Researcher: The target is an ASCH domain-containing protein from Levilactobacillus: MTQSITTIYDDQLPTLLLALHPDATTAVLSGHKILEFRKRFFPRPFQAFVYTTGRGIQFFMRCGAAYQGPAATVAKLGTLVQHSNFAATMHYLGAGSTGIAVPIQATYRLTTTVTLADLRAVAPQVAVPQTYTFLDQPQRAELLTYLTQQSYDLHHQVDWHRRQPMVDALFS

The starting binder is an antibody Fv: VH: QVQLQESGAGLVKPSETLSLTCGVAGGSISGYFWSWIRQPPGKGLEWIGEIYSRGYTYYNPSLKSRVTISVDTSKSQFSLKLSSVTAADTAVYYCAREEVFDGGGASLAYWGQGTLVTVSS VL: DIQMTQSPSILSASVGDRVTITCRASQSISSYLAWYQQKPGKAPTLVIYDATSLQSGVPSRFSGTESGTEFTLTISSLQPDDFATYYCQQISRPPYTFGQGTKLEIK

In silico complex, binder last:
């Protein structure tokens, strides 16, 4: 059964538009990827429409507050909770740097991809963000309304309660 | 241009509740983080907490058992309540709005003028 | 909590001097640091965001640097209007703590 994003949208969370590469979208929607690694990112809990590079907006997600720490600590969390390659994550973040891991709490796959052309029909000046933009600002109200009216056909909830001891061991 | 103004009682008795309101003009309350900050006379700034729209809150752990921040969207106001006050809570209280930078951090770009609250025994 | 330590607490300088105020974070905060100026009896005003970016309307004599957990605010040629107390604040994770302040006194 399909449902509108309005049924799960939380008007008390900030709403972002952010981009992922196709491989990352596939991994998120399959449930294999539950952390998004960044060098810099919004630190608070949020919800987001996710633009898949070269395709369009393919899903909505809810994320918790970011985990921040030394790159090795962040990369180790990824190994513990999603079996990500430690060396690859360290290479991305940079040894000796601060890393960010954004926990994905829930995902909602859109029934129809919203293309860049679809977005521009509503908001002619919209661009795919390099990092993220805020959708719940007044100048973006029409775009946000349009996106929340989209339907989703697949929902996945991530059990962070089960994983919390691993987080606590690293970020005590 | 958004403008912020604190209001409320300037004198509060010990053990009672400090209650302040920040009026917001020239901008929307929705879509922004709103903060309370305080400064004891002659001392530094202390971050009290924040609210996003009407829901997400985070309070300074040093104060969180005593702090409530809330929003009244219909009045374009947000408020601070601090319970069980003592002389240590005497301070100038500021409300502020963050400015978020797409792809970046957030900083307190807009401040109210501040209001002194004295806790008198 | 992340502690922000400013130095010096008081800095005396003459008009035209180059002054530097330092803020050190107890933990890594990336570039999530802001600098504020506060004049007596007034609210703080934002000077620098994201450690090095100058806020709109702030004179170009102000600049910020970042090296690891150490951050600086520099005024390249001090003007009379720059007499104020300066605070850093980390915005990496809550509570979003301030440094204790640096009072800049103009001789």
């Amino acid at each position: 059964m399909t449902q509108s994003i309005t049924t799960i949208y939380d008007d008390q969370l900030p709403t972002l538009l952010l981009a992922l590469h196709p491989d990352a979208t596939t991994a998120v929607l399959s449930g294999h990827k539950i952390l998004e690694f960044r060098k810099r990112f919004f630190p608070r809990p949020f919800q987001a429409f996710v633009y898949t590079t070269g395709r369009g907006i393919q899903f909505f997600m809810r994320c918790g507050a970011a985990y921040q720490g030394p790159a090795a600590t962040v990369a180790k969390l990824g190994t513990l909770v999603q079996h990500s390659n430690f060396a690859a994550t360290m290479h991305y973040l940079g040894a000796g740097s601060t890393g960010i891991a954004v926990p994905i709490q829930a995902t909602y796959r859109l029934t129809t991809t919203v293309t860049l052309a679809d977005l521009r029909a509503v908001a002619p000046q919209v661009a795919v963000p390099q990092t993220y933009t805020f959708l719940d600002q007044p100048q973006r109200a029409e775009l946000l309304t349009y996106l929340t009216q989209q339907s989703y056909d697949l929902h996945h909830q991530v059990d962070w309660h089960r994983r919390q001891p691993m987080v606590d061991a690293l970020f005590s | 241009q958004v403008q912020l103004q604190e209001s409320g009682a300037g004198l509060v008795k010990p053990s009672e509740t400090l209650s302040l309101t920040c009026g917001v003009a020239g901008g929307s309350i929705s879509g922004y983080f709103w903060s309370w900050i305080r400064q004891p006379p002659g001392k530094g700034l202390e971050w009290i907490g924040e609210i996003y729209s009407r829901g997400y809150t985070y309070y300074n752990p040093s104060l969180k058992s005593r702090v409530t921040i809330s929003v009244d969207t219909s009045k374009s106001q947000f408020s601070l309540k601090l319970s069980s006050v003592t002389a240590a809570d005497t301070a100038v209280y500021y409300c502020a709005r963050e400015e978020v930078f797409d792809g970046g951090g957030a900083s307190l770009a807009y401040w109210g003028q501040g209001t002194l609250v004295t806790v008198s025994s | 909590d992340i502690q922000m330590t400013q130095s010096p607490s008081i800095l005396s300088a003459s008009v035209g001097d180059r002054v530097t105020i330092t803020c050190r974070a107890s933990q890594s905060i990336s570039s999530y640091l802001a600098w504020y100026q506060q004049k007596p009896g007034k609210a703080p005003t934002l000077v620098i965001y994201d450690a090095t970016s100058l806020q709109s309307g702030v004179p170009s004599r102000f600049s910020g640097t970042e090296s690891g957990t150490e951050f600086t605010l520099t005024i390249s040629s001090l003007q009379p209007d720059d007499f104020a107390t300066y605070y850093c604040q980390q915005i990496s994770r809550p509570p979003y703590t301030f440094g204790q302040g640096t009072k800049l006194e103009i001789k």

Where does it sit?

Modeller: Mostly on target loops, around Asp10 to Pro14, Lys39 to Arg44 and Thr131 to Arg140, with strand residues Gln68 and Thr98 contributing. HC and LC mark the binder's heavy and light chains, each numbered sequentially. Structures and outcomes are computed, not measured, with each swap judged by a model's interface score.

Researcher: What does HC p.Tyr52Ala do?

Modeller: It is predicted to be highly damaging. In CDR-H2, Tyr52 rests against target Leu13 and Pro14 and hydrogen-bonds to Asp136. Alanine has neither the ring nor the hydroxyl for that job, and the candidate has no reliable pose.

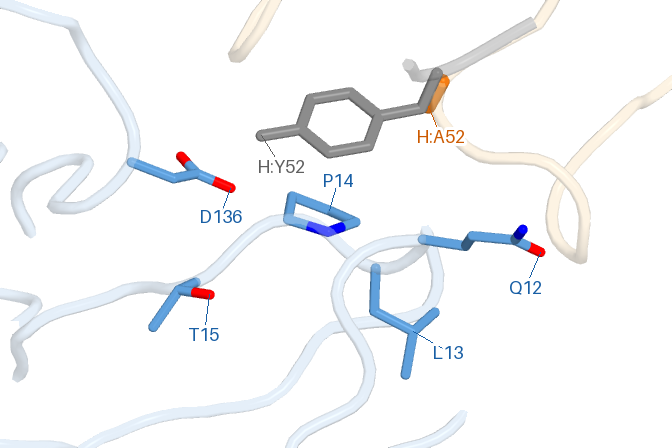
HC p.Tyr52Ala is overlaid on the earlier pose near target Leu13, Pro14 and Asp136, with the old side chain gray, the new orange and target residues blue. Each close-up shows one of several predicted models, with close polar atoms joined by dashes; the text counts only contacts that most of the models share.

Researcher: And HC p.Tyr52Pro?

Modeller: That is inferior by the score, and its placement is uncertain. Proline also lacks tyrosine's reach and hydroxyl, and may constrain the loop.

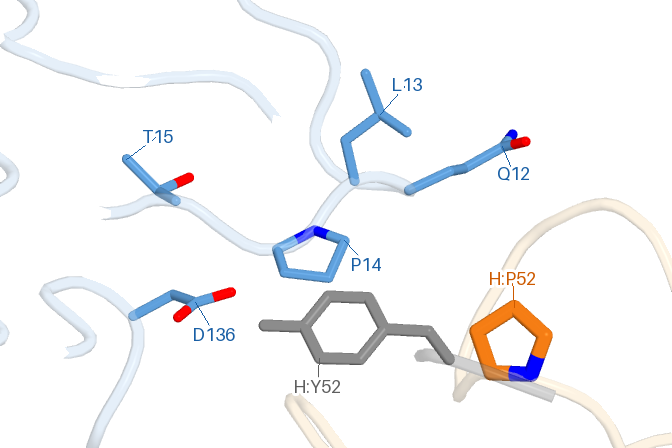
HC p.Tyr52Pro is shown near target Leu13, Pro14 and Asp136.

Researcher: What about HC p.Tyr52Ile/p.Tyr56Trp?

Modeller: The pair is predicted to be strongly deleterious. Besides removing the Tyr52 ring, it enlarges HC Tyr56, which lies against target Arg44 and Pro45 and shares a backbone hydrogen bond with Gln12. No dependable pose emerges. Losing Tyr52 may be explanation enough, but the effects cannot be separated.

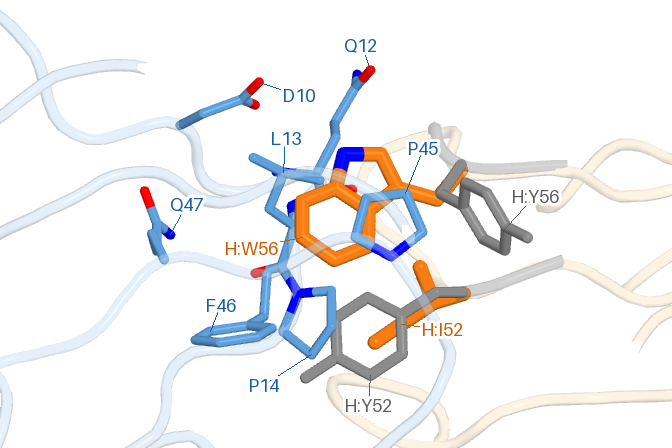
HC p.Tyr52Ile/p.Tyr56Trp is overlaid on the earlier pose near target Gln12, Leu13, Pro14 and Pro45.

Researcher: How does HC p.Asp102Phe fare, in CDR-H3?

Modeller: It is far inferior by the score. Asp102 sits against target Thr133 and forms a salt bridge with Arg140. Phenylalanine replaces that charge with bulk, which may be why the model cannot place the candidate confidently.

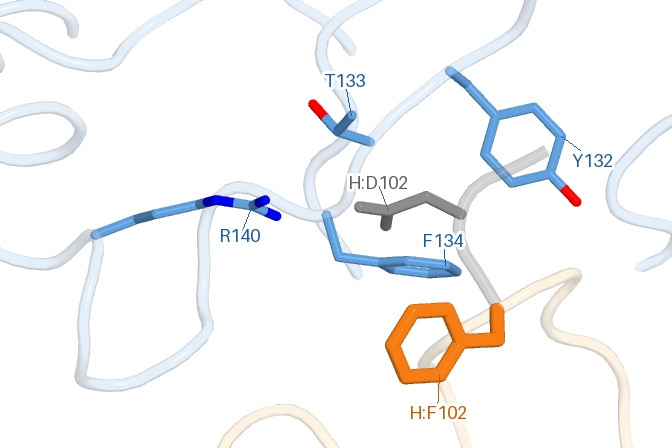
HC p.Asp102Phe is overlaid on the earlier pose near target Thr133 and Arg140.

Researcher: What about HC p.Tyr56Arg?

Modeller: This swap is predicted to be beneficial and gives a new running best. The tyrosine's packing against target Arg44 and Pro45 goes, but arginine forms a salt bridge with Asp10, lies along Leu13 and keeps a backbone hydrogen bond to Gln12. A long, positive side chain seems to suit this acidic loop. Elsewhere, HC Gly103 adds a hydrogen bond to target Tyr132, and LC Tyr32 gains contacts with target Phe42 and Pro43.

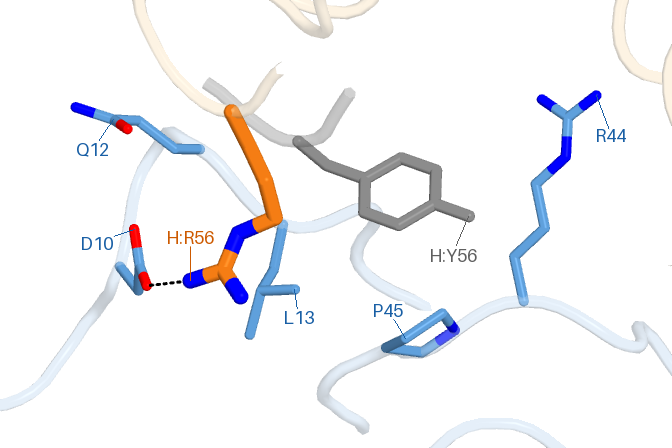
HC p.Tyr56Arg is shown with target Asp10, Gln12, Leu13, Arg44 and Pro45.

Researcher: On that background, what does HC p.Phe101Asp do?

Modeller: It is predicted to be severely damaging, leaving no trustworthy pose. Phe101 only grazes target Phe134, so its contacts do not explain the loss. The ring might support the shape of CDR-H3.

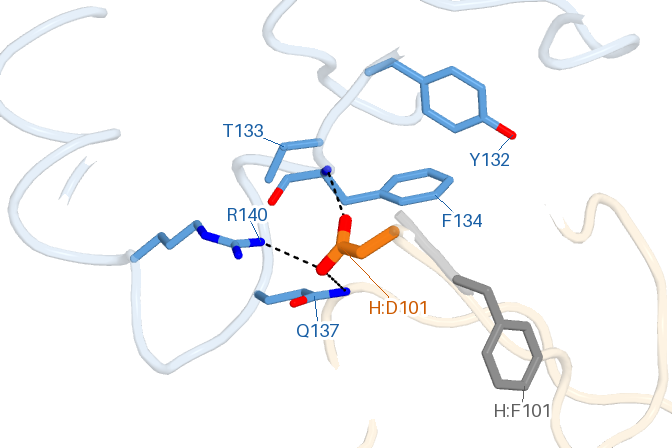
HC p.Phe101Asp is shown near target Thr133, Phe134 and Gln137.

Researcher: And HC p.Gly55Ala?

Modeller: The prediction is neutral, so the running best keeps glycine. Where glycine skims target Gln12, alanine packs against it and makes a backbone hydrogen bond. Its neighbours HC Arg54 and Arg56 also gain contacts with Gln12. There appears to be room for a methyl, but extra contacts need not improve a design.

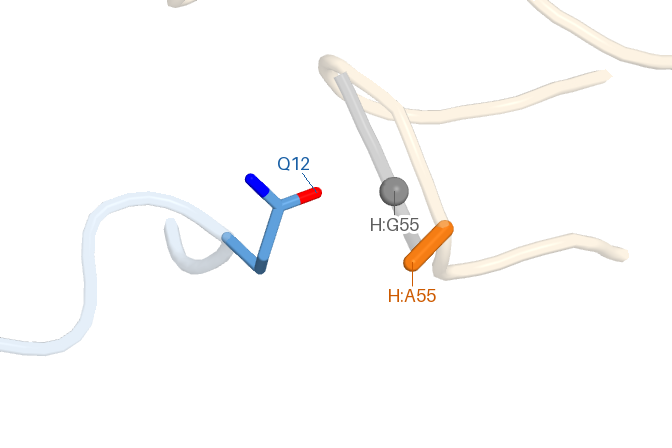
HC p.Gly55Ala is shown beside target Gln12.

Researcher: What about HC p.Phe33Leu/LC p.Tyr32Phe?

Modeller: That candidate is inferior by the score. In CDR-H1, Phe33 fits against target Pro14, Phe42 and Arg44, whereas leucine hardly reaches Arg44. In CDR-L1, phenylalanine keeps the packing against target Phe41 and Pro43 but loses tyrosine's hydrogen bonds to the Phe41 and Phe42 backbone. A salt bridge from LC Glu66 to target Arg40 also goes, and new CDR-H2 contacts apparently fail to compensate. This pair alone cannot apportion the loss.

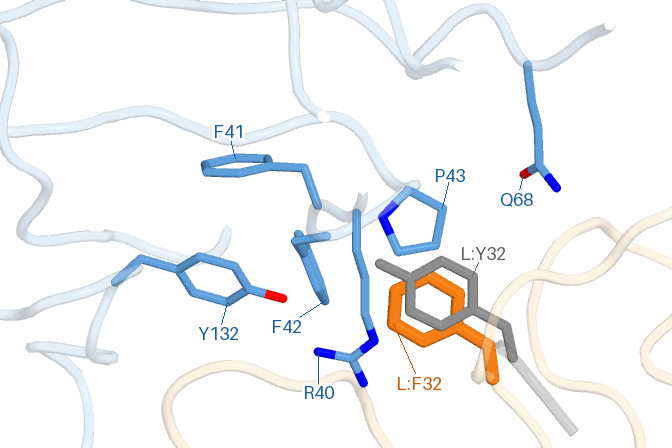
LC p.Tyr32Phe is shown with target Phe41, Phe42 and Pro43.

Researcher: How does HC p.Asp102Val compare with the running best?

Modeller: It is predicted to be strongly deleterious, with no settled pose. Here Asp102 hydrogen-bonds to the target Phe134 backbone as well as pairing with Arg140. Small and large hydrophobic replacements both fare badly, which points to lost charge and polarity more than size.

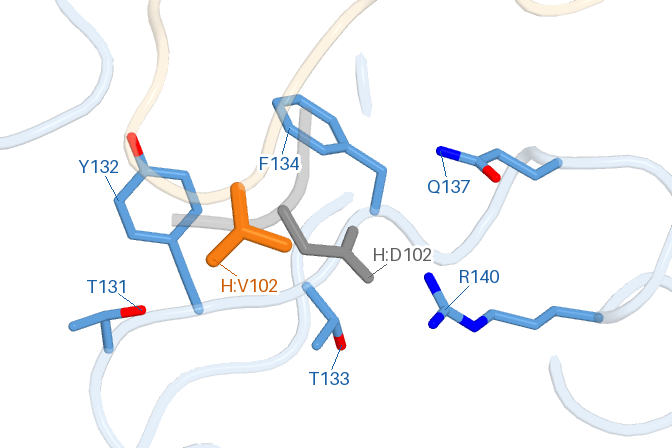
HC p.Asp102Val is overlaid on the earlier pose near target Thr133, Phe134 and Arg140.

Researcher: And HC p.Glu98Leu?

Modeller: By the score it is far inferior. Glu98 in CDR-H3 forms a salt bridge with target Arg44, which leucine cannot do. The pose becomes uncertain, plausibly because that arginine needs a countercharge here.

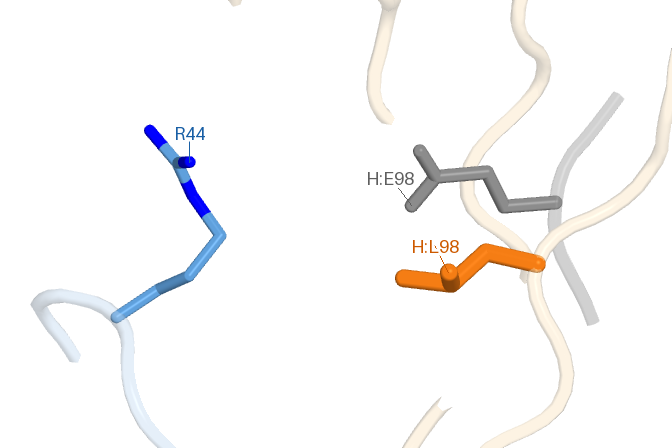
HC p.Glu98Leu is shown beside target Arg44.

Researcher: What does LC p.Tyr96Ser do?

Modeller: It is predicted to be damaging. Tyr96 in CDR-L3 both leans on target Arg44 and hydrogen-bonds to it, while serine, probably too short, holds no lasting target contact. Contacts shift elsewhere too, with target Arg40 exchanging LC Glu66 for LC Asp50 as a salt-bridge partner.

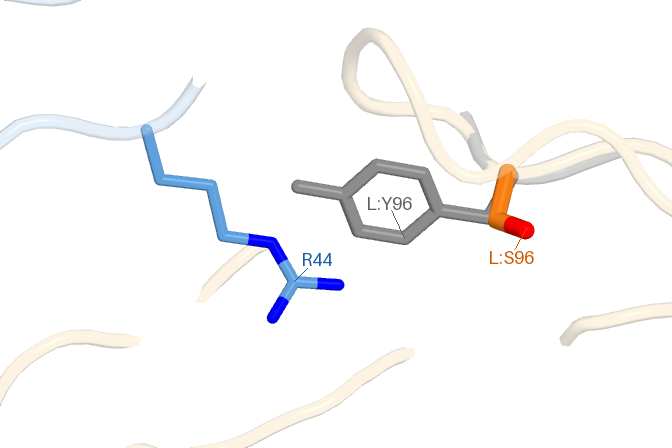
LC p.Tyr96Ser is shown beside target Arg44.

Researcher: What about HC p.Phe33Leu alone?

Modeller: It is far inferior by the score. Leucine again gives up target Pro14 and Phe42 and only brushes Arg44, suggesting that this spot needs a broad aromatic face. The earlier pair lost less, so LC p.Tyr32Phe may have softened the damage there.

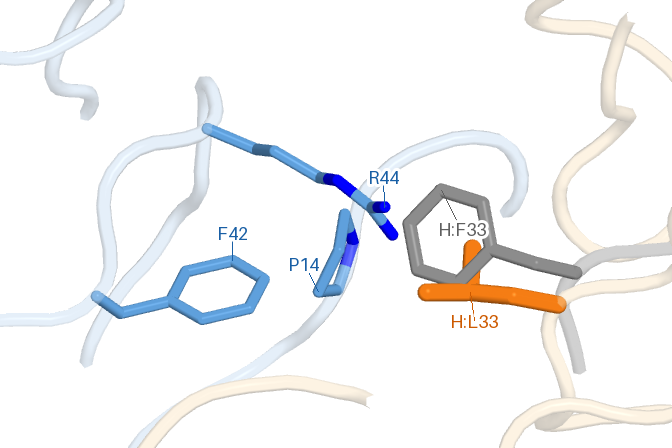
HC p.Phe33Leu is shown with target Pro14, Phe42 and Arg44.

Researcher: And LC p.Ser92Arg, in CDR-L3?

Modeller: That swap is predicted to be deleterious. Like serine, arginine hydrogen-bonds to target Gln68, and it adds packing against Pro43 and Gln68 and a hydrogen bond to the Ala66 backbone. These contacts do not account for the decline.

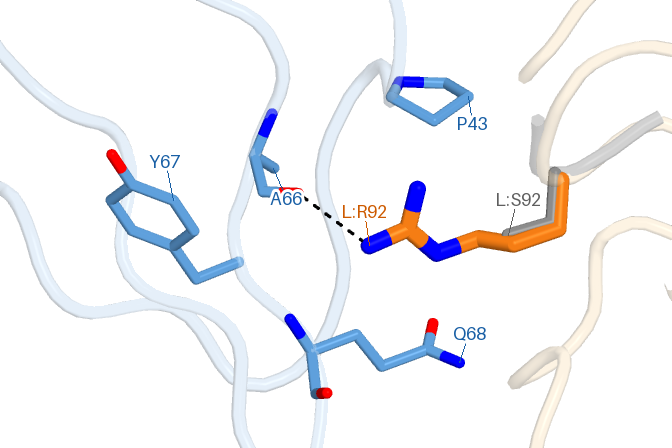
LC p.Ser92Arg is shown with target Pro43, Ala66 and Gln68.

Researcher: How does HC p.Phe33Trp/LC p.Ser92Ala fare?

Modeller: It is superior by the score, and both swaps enter the running best. Tryptophan meets the same target Pro14, Phe42 and Arg44 with a larger ring system. Alanine gives up serine's hydrogen bond and only lightly contacts target Pro43 and Gln68. HC Gly55 gains a backbone hydrogen bond to target Gln12, while LC Tyr32 loses its bond to target Phe42. Fuller aromatic packing is a plausible reason, but neither swap is isolated.

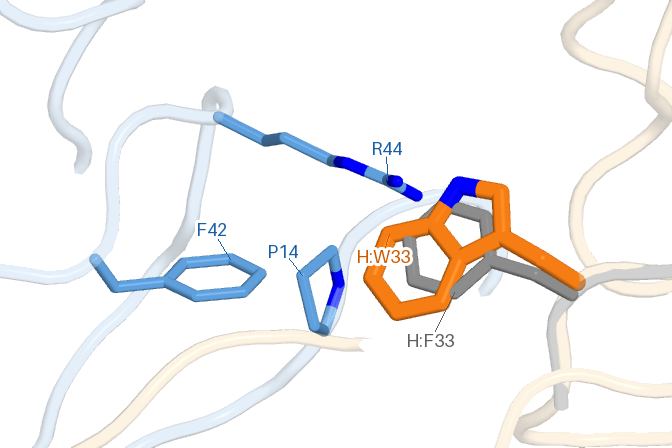
HC p.Phe33Trp is shown with target Pro14, Phe42 and Arg44.

Researcher: From there, what about HC p.Trp33Phe/p.Gly104Ser?

Modeller: Together they are predicted to be highly damaging, and the binder cannot be reliably placed. Tryptophan's extra surface goes, and a side chain appears at HC Gly104, whose backbone hydrogen-bonds to target Tyr132. Earlier designs accommodate HC Phe33, so serine may crowd or distort CDR-H3, though the pair does not prove it.

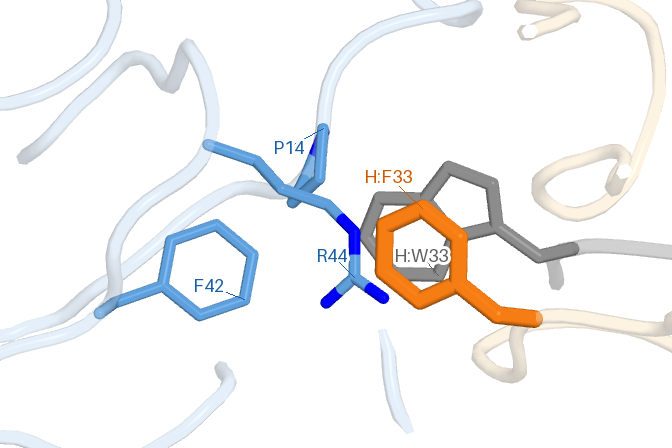
HC p.Trp33Phe is shown with target Pro14, Phe42 and Arg44.

Researcher: And LC p.Ile91Leu?

Modeller: It is predicted to be tolerated, with no real change, so isoleucine stays. Either residue makes only glancing contact with target Pro43 and Arg44. The HC Gly55 bond to target Gln12 and the HC Arg56 salt bridge to target Asp10 drop out without evident cost.

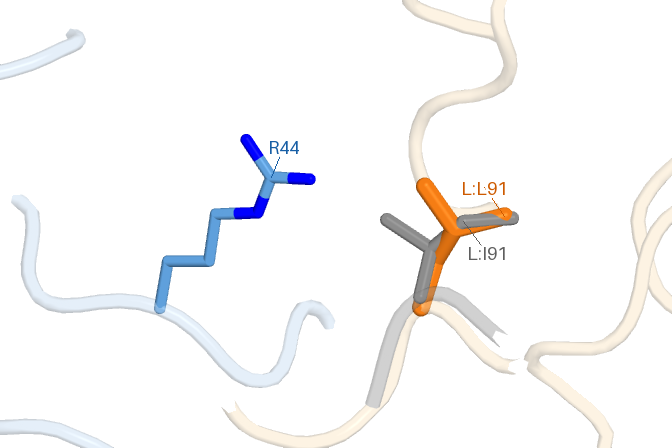
LC p.Ile91Leu is shown beside target Arg44.

Researcher: What does HC p.Glu50Tyr do?

Modeller: It is predicted to be advantageous and joins the running best. This CDR-H2 position trades a salt bridge with target Arg44 for ring packing against it. HC Glu98 still supplies a countercharge, so an aromatic face, perhaps through a cation–π interaction, may serve better than a second acid.

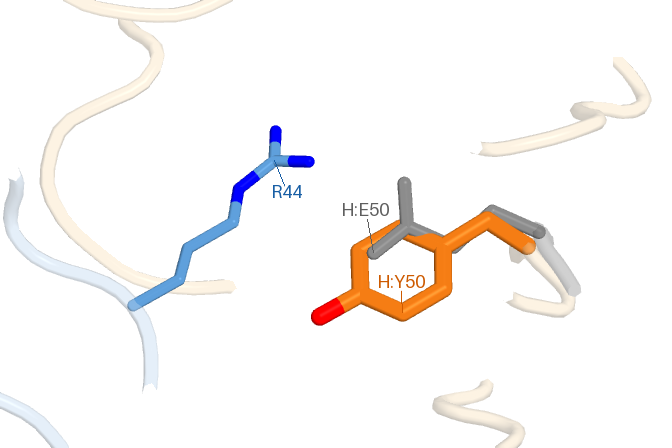
HC p.Glu50Tyr is shown beside target Arg44.

Researcher: Which design is best overall?

Modeller: The one carrying HC p.Phe33Trp/p.Glu50Tyr/p.Tyr56Arg and LC p.Ser92Ala. It is far superior to the start by the score, and its interface is confidently predicted.

Its sequence is: VH: QVQLQESGAGLVKPSETLSLTCGVAGGSISGYWWSWIRQPPGKGLEWIGYIYSRGRTYYNPSLKSRVTISVDTSKSQFSLKLSSVTAADTAVYYCAREEVFDGGGASLAYWGQGTLVTVSS VL: DIQMTQSPSILSASVGDRVTITCRASQSISSYLAWYQQKPGKAPTLVIYDATSLQSGVPSRFSGTESGTEFTLTISSLQPDDFATYYCQQIARPPYTFGQGTKLEIK

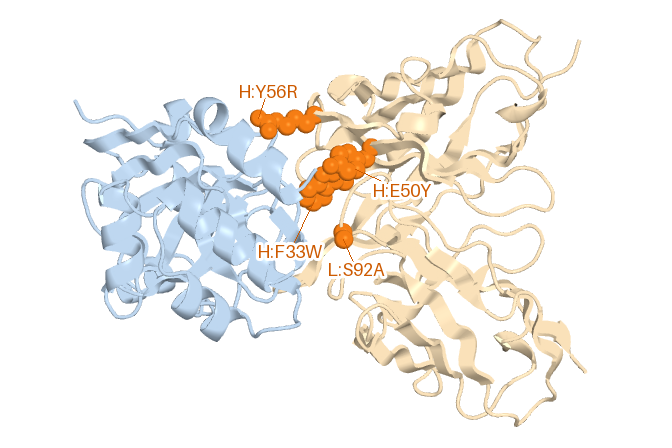
The whole final complex shows the target in pale blue and the binder in pale orange, with side chains changed from the start as orange spheres.

Researcher: What does this target want from a binder?

Modeller: The predictions favor surrounding target Arg44 with aromatics at HC 33, HC 50 and LC 96, while keeping the acid at HC 98. Along target Asp10 to Pro14, they favor tyrosine at HC 52 and arginine at HC 56. Facing target Tyr132 to Arg140, they favor aspartate at HC 102, phenylalanine at HC 101 and, less certainly, glycine at HC 104. They argue against arginine at LC 92, where a small residue suffices, against hydrophobic replacements for the CDR-H3 acids at 98 and 102, and against giving up the rings at HC 33, 52 and 101 or LC 96.